Student: The target is an Asp23/Gls24 family envelope stress response protein from Eubacteriales, possibly a single domain of it: MDVSAQSKSGRLNISEAVIGRIAQLVVRDVEGVYSMAPSPSRMRDIVLRSQRNRSILTRMNAGVAELDIYVKIKQGYRIKTVAEEIQNYVKEAVQNMTSIAVSKVNVYVQDVCVGKE

The starting binder is an antibody Fv, numbered sequentially along each chain: VH: QVQLVQSGGGVVQPRRSLRLSCAASGFTGSDIKDHWVRQAPGKGLEWVAVIIRIIDMEYYADSVKGRFTVSRDNSKNTLYLQMNSLRAEDTSVYYCARFVYVEGGGGDGLRYEDTWGQGTLVTVSS VL: QPVLTQPPSASGSPGQRVTISCSGSSSSFRFAKFNWYQQLPGTAPKLLIYSSDQRASGVPDRFSGSKSGTSASLAISGLQSEDEAVYYCAAGNYPLPFKRVFGGGTKLTVL

In silico complex, binder last:
Amino acid sequence: MDVSAQSKSGRLNISEAVIGRIAQLVVRDVEGVYSMAPSPSRMRDIVLRSQRNRSILTRMNAGVAELDIYVKIKQGYRIKTVAEEIQNYVKEAVQNMTSIAVSKVNVYVQDVCVGKE
Amino acid sequence: QVQLVQSGGGVVQPRRSLRLSCAASGFTGSDIKDHWVRQAPGKGLEWVAVIIRIIDMEYYADSVKGRFTVSRDNSKNTLYLQMNSLRAEDTSVYYCARFVYVEGGGGDGLRYEDTWGQGTLVTVSS
Amino acid sequence: QPVLTQPPSASGSPGQRVTISCSGSSSSFRFAKFNWYQQLPGTAPKLLIYSSDQRASGVPDRFSGSKSGTSASLAISGLQSEDEAVYYCAAGNYPLPFKRVFGGGTKLTVL
């Protein structure tokens, strides 16, 4: 039985929020990541008067998580390599920490930045 | 700025219990991971436990699972380590440590802060 | 269980450069960021390097860190007598990065 089938509205939100927070914390540990980036605004967010430009969007589909992750990458790193490392690290961390399966991790690179000293 | 002040150590017999406290002062942000790390006399650092504020989850080293419990009282900004069924091998200086990433706005990068308490000696002897 | 291996000791003369290695036992350390700590006798550990190569606030620039694959290195240039201490590397315990792994420590002697 998936979480959405048995849970109250608030319980579902808590589970998605926890998954997103785990992902945000572990993305910071991937070499080559400069920072998180805001997601683009969507018409739905404007109509609902929601200004949510979160860097990690989590969806639950039949008890399985899907994530969209928006990042900025440090100059001098291969974008494809960093993105694949984010995908792997986030999937494994979420699954091991929560026991919730992750079917998809989409990584959107919004900028390439010069690193800080 | 941030300070961690520890209390609650001492000498205790095997199979008894002890609770360590670690009081925090100062603001540290929202991404807070509070750890317990121990060091047996003459030995290196050993990670014991963590409590992660924003996901309300706790993790333990295998050596203490089932015997130790980490908790937090947010109203007192205090971290606790409840140590049950103590063994001679648990004799150590116990440190609390707070690890915080502080985000700069607009993706200007992360600043990392970590603060350690002064250490509390726990001696388990018959 | 992943481990971080450090040489048990290192030495150097004042003014010299010393490098302390930290070798990870698992390919999962490829993704990890390494911290370095200095511990003087009778005191709590002090953070020197975070995120593998970033100096903590107030740490002199003669301390530097680097990472290659699953290994990390702490370099100390211009050695001073006050650098005599035990140095620990630390990283996340993949796949649960919030669990920490400490290296065994390296006792640095300044000759």
């Amino acid at each position: 039985m998936d979480v959405s089938a048995q849970s109250k509205s608030g319980r579902l939100n808590i589970s998605e929020a926890v998954i997103g927070r785990i992902a945000q914390l572990v993305v910071r540990d991937v070499e080559g990541v400069y920072s998180m980036a805001p997601s683009p605004s969507r018409m739905r967010d404007i109509v609902l008067r929601s200004q949510r430009n979160r860097s990690i969007l989590t969806r639950m589909n039949a008890g399985v998580a899907e994530l969209d992750i928006y990042v900025k990458i440090k100059q001098g790193y291969r974008i494809k390599t960093v993105a694949e490392e984010i995908q792997n690290y986030v999937k494994e961390a979420v699954q091991n920490m929560t026991s919730i399966a992750v079917s998809k991790v989409n990584v959107y690179v919004q900028d390439v930045c010069v690193g800080k000293e | 700025q941030v300070q961690l002040v520890q209390s609650g150590g001492g000498v205790v017999q095997p199979r008894r219990s002890l609770r360590l406290s670690c009081a925090a002062s100062g603001f540290t942000g929202s991404d807070i991971k509070d750890h317990w790390v121990r060091q047996a006399p003459g030995k290196g650092l050993e990670w014991v436990a963590v409590i992660i504020r924003i996901i309300d989850m706790e993790y333990y080293a295998d050596s203490v699972k089932g015997r130790f419990t980490v908790s937090r009282d947010n109203s007192k900004n205090t971290l606790y380590l409840q140590m049950n069924s103590l063994r001679a091998e648990d004799t150590s200086v116990y440190y609390c440590a707070r690890f915080v990433y502080v985000e700069g706005g607009g993706g200007d990068g992360l600043r990392y802060e970590d603060t350690w308490g002064q250490g509390t000696l726990v001696t388990v002897s018959s | 269980q992943p481990v971080l291996t450090q040489p048990p000791s290192a030495s150097g003369s004042p003014g010299q450069r010393v490098t302390i290695s930290c070798s990870g036992s698992s390919s999962s350390f490829r993704f990890a960021k390494f911290n370095w700590y200095q511990q003087l006798p009778g005191t709590a550990p002090k953070l020197l390097i975070y995120s593998s190569d970033q100096r903590a606030s107030g740490v002199p620039d003669r301390f530097s860190g680097s990472k290659s694959g699953t290994s990390a290195s702490l370099a100390i240039s211009g050695l001073q007598s006050e650098d005599e201490a035990v140095y620990y590397c630390a990283a996340g315990n993949y796949p649960l990065p919030f669990k920490r792994v400490f290296g065994g420590g390296t006792k640095l002697t300044v000759l």

Where do the two meet?

Tutor: Mostly along target helices. Heavy-chain loops cover target Arg21, Ile22 and Leu25, and heavy-chain Asp31 and Glu103 form salt bridges with target Arg28. Light-chain loops lie against target Val26, Glu85, Tyr89, Glu92 and Met97. All structures here are computed, and effects on binding are estimated from them rather than measured.

Student: The first round puts tyrosine in place of heavy-chain Asp31, in CDR-H1, and proline in place of heavy-chain Gly106, in CDR-H3. What happens?

Tutor: Predicted affinity falls sharply, so the starting design remains the running best. The variant cannot be placed reliably, leaving its contacts unknown. Tyrosine lacks the charge that pairs Asp31 with target Arg28. Gly106 has no regular contact, but proline could restrict its loop, so either substitution may be responsible.

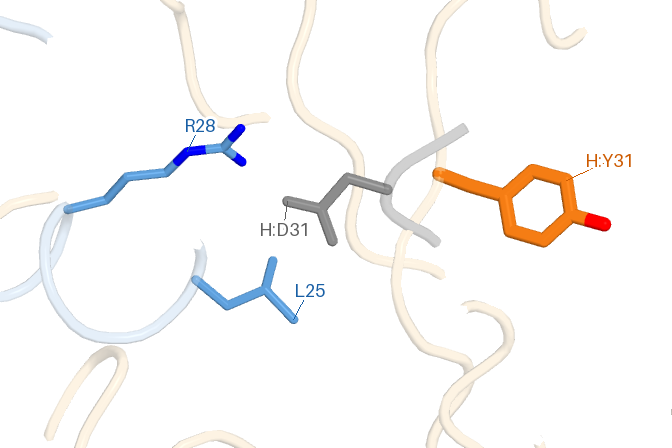
Tyrosine in place of heavy-chain Asp31, laid onto the earlier pose, with the old side chain gray, the new one orange, and target Leu25 and Arg28 blue. Throughout, dashed lines are the polar contacts of just the one model drawn; only those that persist from model to model count as bonds in the text.

Student: What about asparagine in place of light-chain Pro97 and leucine in place of light-chain Phe98, both in CDR-L3?

Tutor: The pair is expected to hurt and is dropped. In the running best, Pro97 rests on target Val26 and Tyr89, and Phe98 on target Leu25 and Met97. No dependable structure emerges for the variant, but a polar amide and a smaller side chain may cover this hydrophobic surface less well.

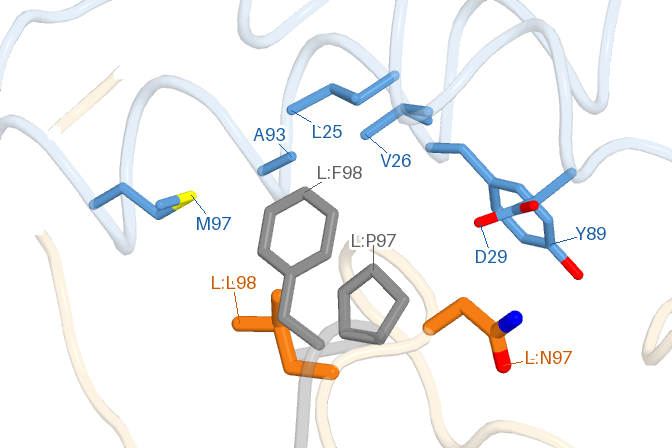
Asparagine and leucine in place of light-chain Pro97 and Phe98, with target Leu25, Val26, Tyr89 and Met97.

Student: And serine in place of heavy-chain Gly107, in CDR-H3, with arginine in place of light-chain Phe31, in CDR-L1?

Tutor: Predicted affinity is about level, and neither is kept. Where glycine only grazes the target, serine makes a backbone hydrogen bond to target Tyr34 and touches target Lys116. Phe31 lies against target Glu85 and Tyr89; arginine keeps the Tyr89 contact and forms salt bridges with target Glu85 and Glu92. Light-chain Pro97 leaves target Val26, however. That loss, or the cost of pulling charges out of water, may cancel the gains.

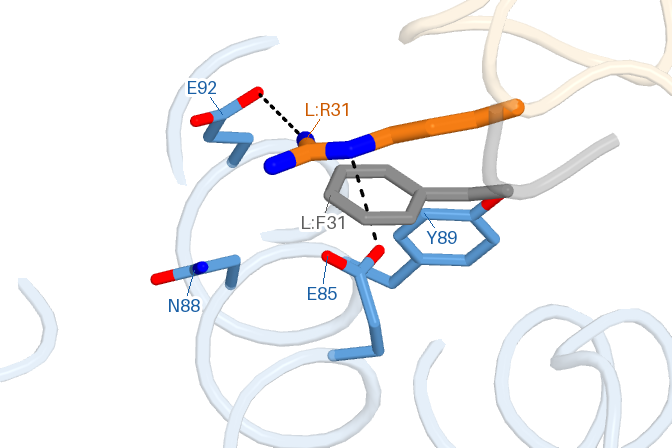
Arginine in place of light-chain Phe31, with target Glu85, Tyr89 and Glu92.

Student: How does tyrosine in place of light-chain Phe31 fare, with isoleucine in place of light-chain Phe98?

Tutor: The variant underperforms in silico and is set aside, with its placement uncertain. Tyrosine preserves the ring that meets target Glu85 and Tyr89, whereas isoleucine removes the one against target Leu25 and Met97. Both rounds replacing Phe98 lose ground, which suggests that its ring matters, though neither isolates it.

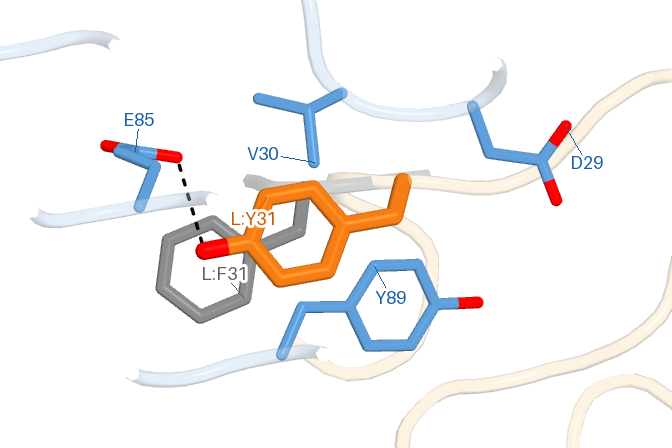
Tyrosine in place of light-chain Phe31, with target Asp29, Val30, Glu85 and Tyr89.

Student: What comes of leucine in place of heavy-chain Ile55, in CDR-H2, and leucine in place of heavy-chain Tyr101, in CDR-H3?

Tutor: Little change is predicted, so the running best stands. Leu55 keeps target Arg21 and Ile22 as neighbours and trades target Val18 for Leu25, one hydrophobic contact for another. Tyr101 only brushes target Arg28 and Asp29, and Leu101 has no consistent partner. Heavy-chain Asp31 loses its salt bridge and heavy-chain Ile54 its backbone hydrogen bond; the contacts do not explain why this costs so little.

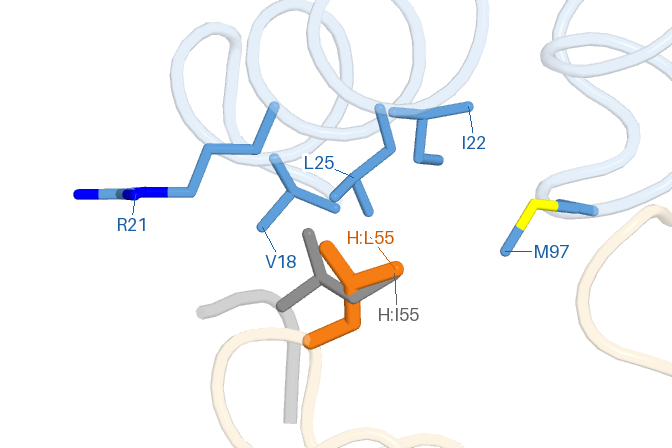
Leucine in place of heavy-chain Ile55, with target Val18, Arg21, Ile22 and Leu25.

Student: What about leucine in place of heavy-chain Ile54, in CDR-H2, and phenylalanine in place of light-chain Tyr94, in CDR-L3?

Tutor: Predicted affinity rises sharply, and this becomes the running best. Leu54 keeps the backbone hydrogen bond to target Arg21 but leaves target Leu25. Tyr94 lies against target Tyr89 and Glu92, while Phe94 sits among target Asp29, Val30 and Tyr89, perhaps because a ring without a hydroxyl is easier to bury.

The whole binder also shifts. Heavy-chain Ile52 reaches target Leu25, heavy-chain Tyr101 hydrogen-bonds to target Asp29, and heavy-chain Leu110 meets target Ser35, although light-chain Arg30 loses its salt bridge to target Glu85. The gain may come from this new seating, and neither substitution can be credited alone.

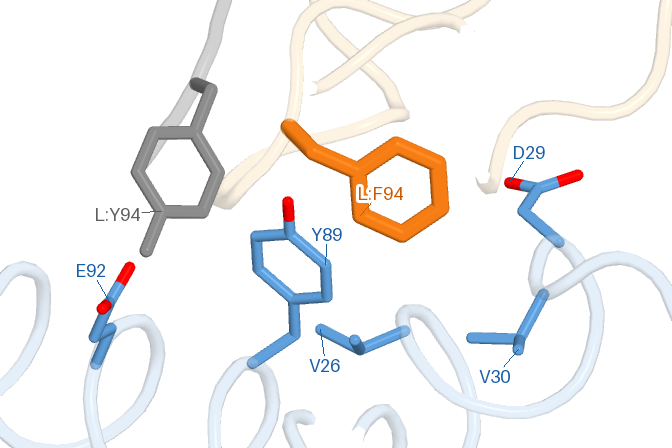
Phenylalanine in place of light-chain Tyr94, with target Asp29, Val30, Tyr89 and Glu92.

Student: Next is arginine in place of heavy-chain Gly107, with serine in place of light-chain Arg55, in CDR-L2. How does it compare?

Tutor: It is expected to hurt badly and is discarded. Glycine only skims the target, while arginine touches target Glu117 but brings its positive charge close to target Lys74. The binder moves, losing the hydrogen bonds of heavy-chain Leu54 and Tyr101. Repulsion is plausible, since uncharged serine is tolerated here in an earlier round. Light-chain position 55 has no lasting target contact either way, but could matter indirectly.

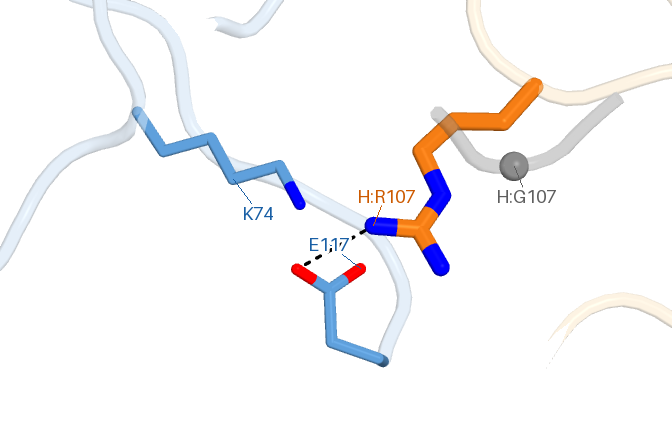
Arginine in place of heavy-chain Gly107, with target Lys74 and Glu117 and the old binder laid onto the new pose.

Student: And valine in place of heavy-chain Ile52, in CDR-H2, with leucine in place of light-chain Arg55?

Tutor: That underperforms by a wide margin in silico, so neither stays. Valine, a carbon smaller, hardly reaches target Leu25, on which isoleucine rests. Heavy-chain Ile55 also leaves target Arg21, though light-chain Phe98 gains target Leu25. These changes seem small for such a drop. Light-chain position 55 still has no target partner, so its arginine may support the antibody's own structure.

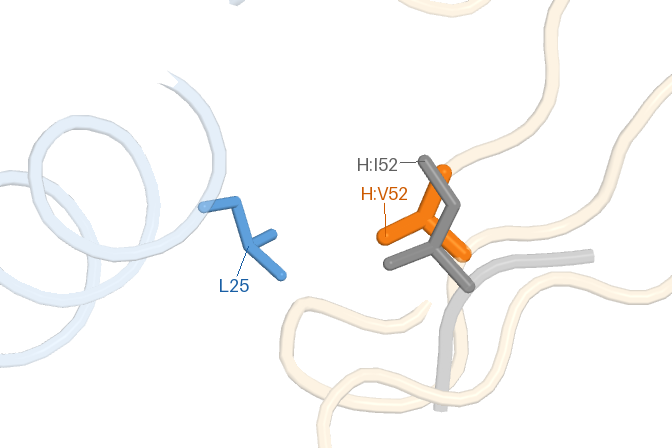
Valine in place of heavy-chain Ile52, with target Leu25.

Student: What follows from lysine in place of heavy-chain Ser30, in CDR-H1, and aspartate in place of heavy-chain Glu103, in CDR-H3?

Tutor: Predicted affinity falls steeply, and the running best is unchanged. Neither serine nor lysine holds a target contact, and Asp103 retains the salt bridge to target Arg28. Despite some light-chain gains, heavy-chain Ile52 loses target Leu25 and heavy-chain Tyr101 loses its bond to target Asp29. The shorter acid may tug the loop out of position, or lysine may be unwelcome near target Arg28.

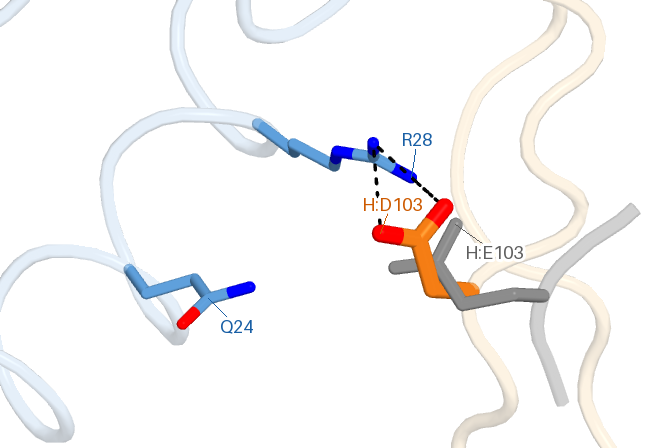
Aspartate in place of heavy-chain Glu103, with target Gln24 and Arg28 and the old binder laid onto the new pose.

Student: How about proline in place of heavy-chain Gly109, in CDR-H3, and phenylalanine in place of light-chain Pro97?

Tutor: Together they are expected to hurt greatly and are not kept. Pro109 leans on target Tyr34, which glycine only brushes. Phe97 keeps target Asp29 but trades target Val26 for Tyr89. Light-chain Phe94 loses target Asp29, and light-chain Ser52 its hydrogen bond to target Glu31. Adding one proline and removing another could reshape both loops, and the bulky ring may crowd its neighbours.

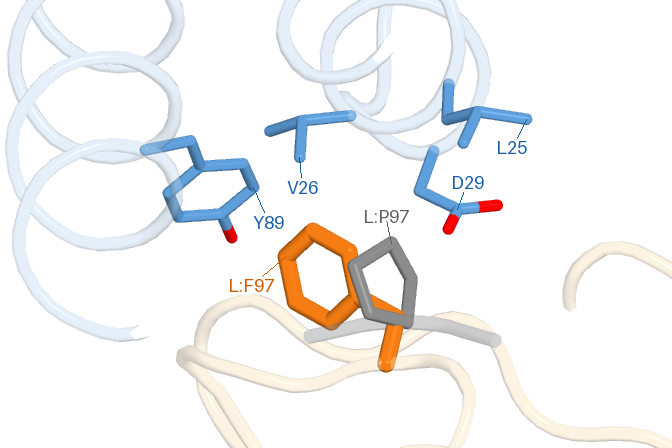
Phenylalanine in place of light-chain Pro97, with target Val26, Asp29 and Tyr89.

Student: And glutamate in place of heavy-chain Gly109, with isoleucine in place of light-chain Phe94?

Tutor: This pair underperforms severely in silico and is dropped. Glu109 reaches target Lys116, but heavy-chain Glu103 loses its salt bridge to target Arg28. Ile94 makes a backbone hydrogen bond to target Tyr89 while giving up the ring's packing against target Asp29, Val30 and Tyr89. A branched side chain probably fills that space less well, though the glutamate may share the blame.

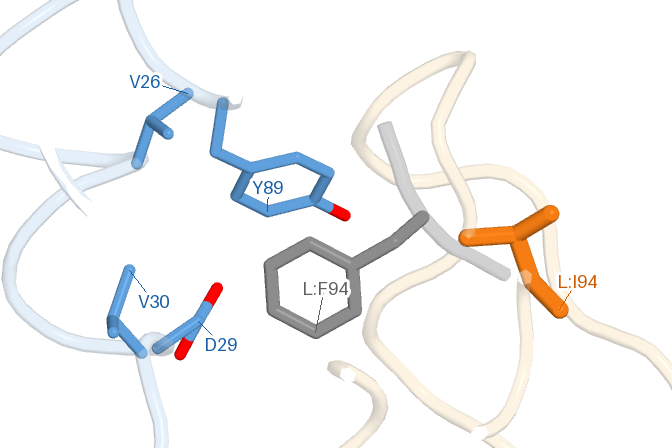
Isoleucine in place of light-chain Phe94, with target Val26, Asp29, Val30 and Tyr89.

Student: What happens with aspartate in place of heavy-chain Ser30 and tyrosine in place of light-chain Phe31?

Tutor: They are expected to help, and both enter the running best. Unlike serine, Asp30 engages the target, adding a salt bridge to its Arg28. Tyr31 keeps the packing against target Glu85 and Tyr89 and the backbone hydrogen bond with target Glu31, and adds a hydrogen bond to target Glu85. Heavy-chain Asp108 also gains a bond to target Tyr34. Either substitution could contribute, and the earlier setback with this tyrosine may reflect its partner substitution or the earlier pose.

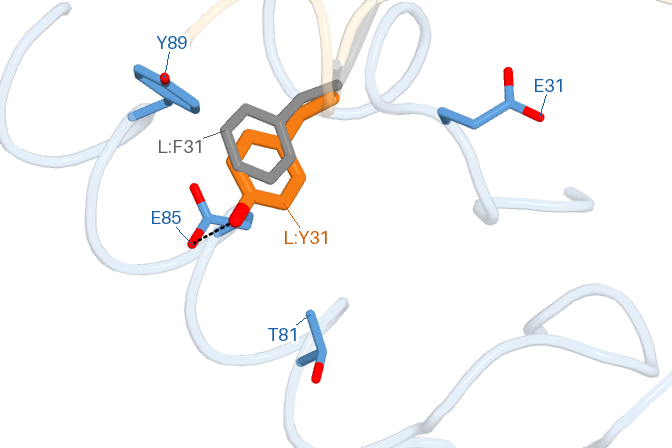
Tyrosine in place of light-chain Phe31, with target Glu31, Thr81, Glu85 and Tyr89.

Student: What about methionine in place of light-chain Phe94 and lysine in place of light-chain Pro97?

Tutor: Predicted affinity falls a long way, and neither is carried forward. Phe94 and Pro97 together cover target Val26, Asp29, Val30 and Tyr89. The variant has no trustworthy pose, but replacing two rigid rings with flexible chains, one of them charged, plausibly loosens that fit.

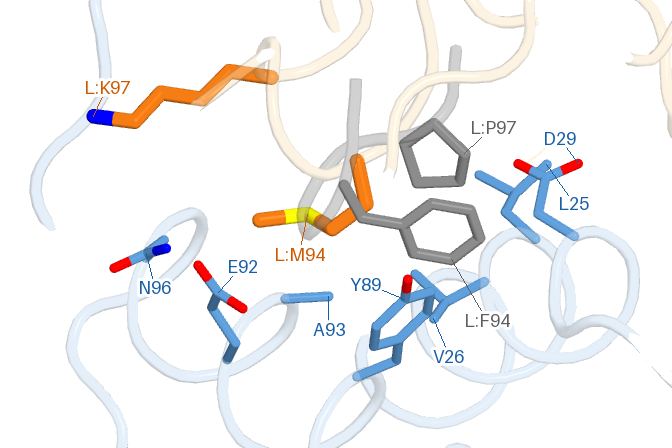
Methionine and lysine in place of light-chain Phe94 and Pro97, with target Val26, Asp29 and Tyr89.

Student: And aspartate in place of heavy-chain Val102, in CDR-H3, with isoleucine in place of light-chain Tyr31?

Tutor: This outperforms the running best in silico and replaces it. Ile31 gives up the hydrogen bond to target Glu85, but keeps the packing and the backbone bond with target Glu31, and adds target Val30. Hydrophobic fit may therefore count for more here than a ring or hydroxyl. Position 102 has no stable target contact before or after, yet its loop changes partners: heavy-chain Gly107 bonds to target Tyr34, while heavy-chain Asp108 releases target Tyr34, Ser35 and Lys72. The contacts do not settle which substitution helps.

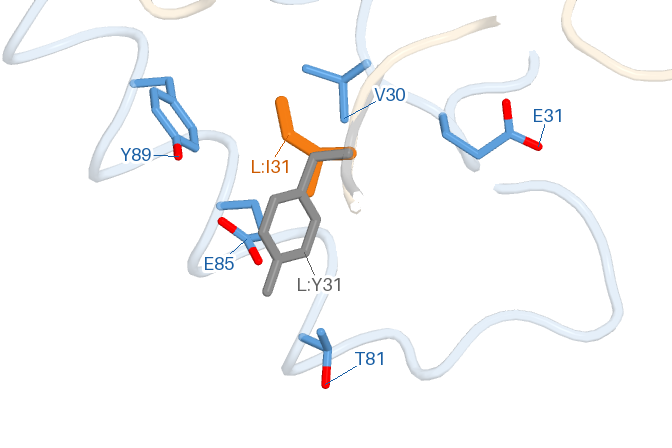
Isoleucine in place of light-chain Tyr31, with target Val30, Glu31, Glu85 and Tyr89.

Student: How does aspartate in place of heavy-chain Gly104, in CDR-H3, fare with arginine in place of light-chain Pro95, in CDR-L3?

Tutor: The combination is expected to hurt considerably and is discarded. Pro95 rests on target Glu92 and Ala93, whereas arginine offers only a backbone hydrogen bond to target Asn96. Position 104 has no regular contact in either form, but heavy-chain Asp30 loses its salt bridge and heavy-chain Ile52 leaves target Leu25. Losing a flexible glycine or a rigid proline may alter how the loops sit.

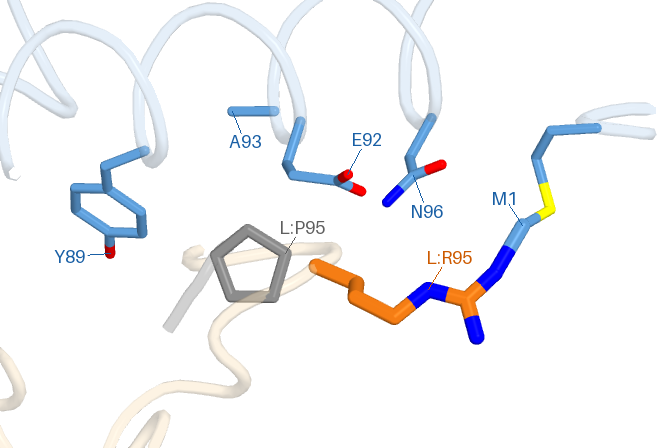
Arginine in place of light-chain Pro95, with target Glu92, Ala93 and Asn96.

Student: Which design is best overall?

Tutor: The one carrying heavy-chain Asp30, Leu54 and Asp102 with light-chain Ile31 and Phe94. Its predicted affinity is far above that of the start, and its interface is modelled with confidence: VH: QVQLVQSGGGVVQPRRSLRLSCAASGFTGDDIKDHWVRQAPGKGLEWVAVIIRLIDMEYYADSVKGRFTVSRDNSKNTLYLQMNSLRAEDTSVYYCARFVYDEGGGGDGLRYEDTWGQGTLVTVSS VL: QPVLTQPPSASGSPGQRVTISCSGSSSSFRIAKFNWYQQLPGTAPKLLIYSSDQRASGVPDRFSGSKSGTSASLAISGLQSEDEAVYYCAAGNFPLPFKRVFGGGTKLTVL

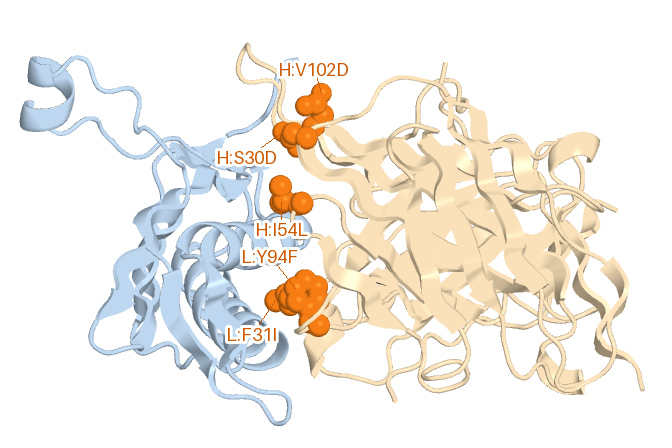
The whole final complex, with the target pale blue, the binder pale orange and side chains that differ from the start as orange spheres.

Student: So what does this target want from a binder?

Tutor: The substitutions come in pairs, so single-position lessons are inferences. The predictions favor acids around target Arg28, supplied by heavy-chain Asp30, Asp31 and Glu103, with heavy-chain Tyr101 bonding to target Asp29. They favor aliphatic side chains at heavy-chain 52, 54 and 55, over target Arg21, Ile22 and Leu25. Around target Val26, Val30 and Tyr89, they favor light-chain Phe94 and Pro97 and a hydrophobic residue such as isoleucine at light-chain 31. Light-chain Pro95 and Phe98 extend that cover to target Ala93 and Met97.

They disfavor positive charge at heavy-chain 30 or 107, proline or charged residues in place of the CDR-H3 glycines, and shorter side chains at heavy-chain 52 or 103. Replacing light-chain Arg55, Pro95, Pro97 or Phe98 also looks risky. Above all, they favor new contacts that leave the grip on target Leu25, Arg28 and Asp29 intact.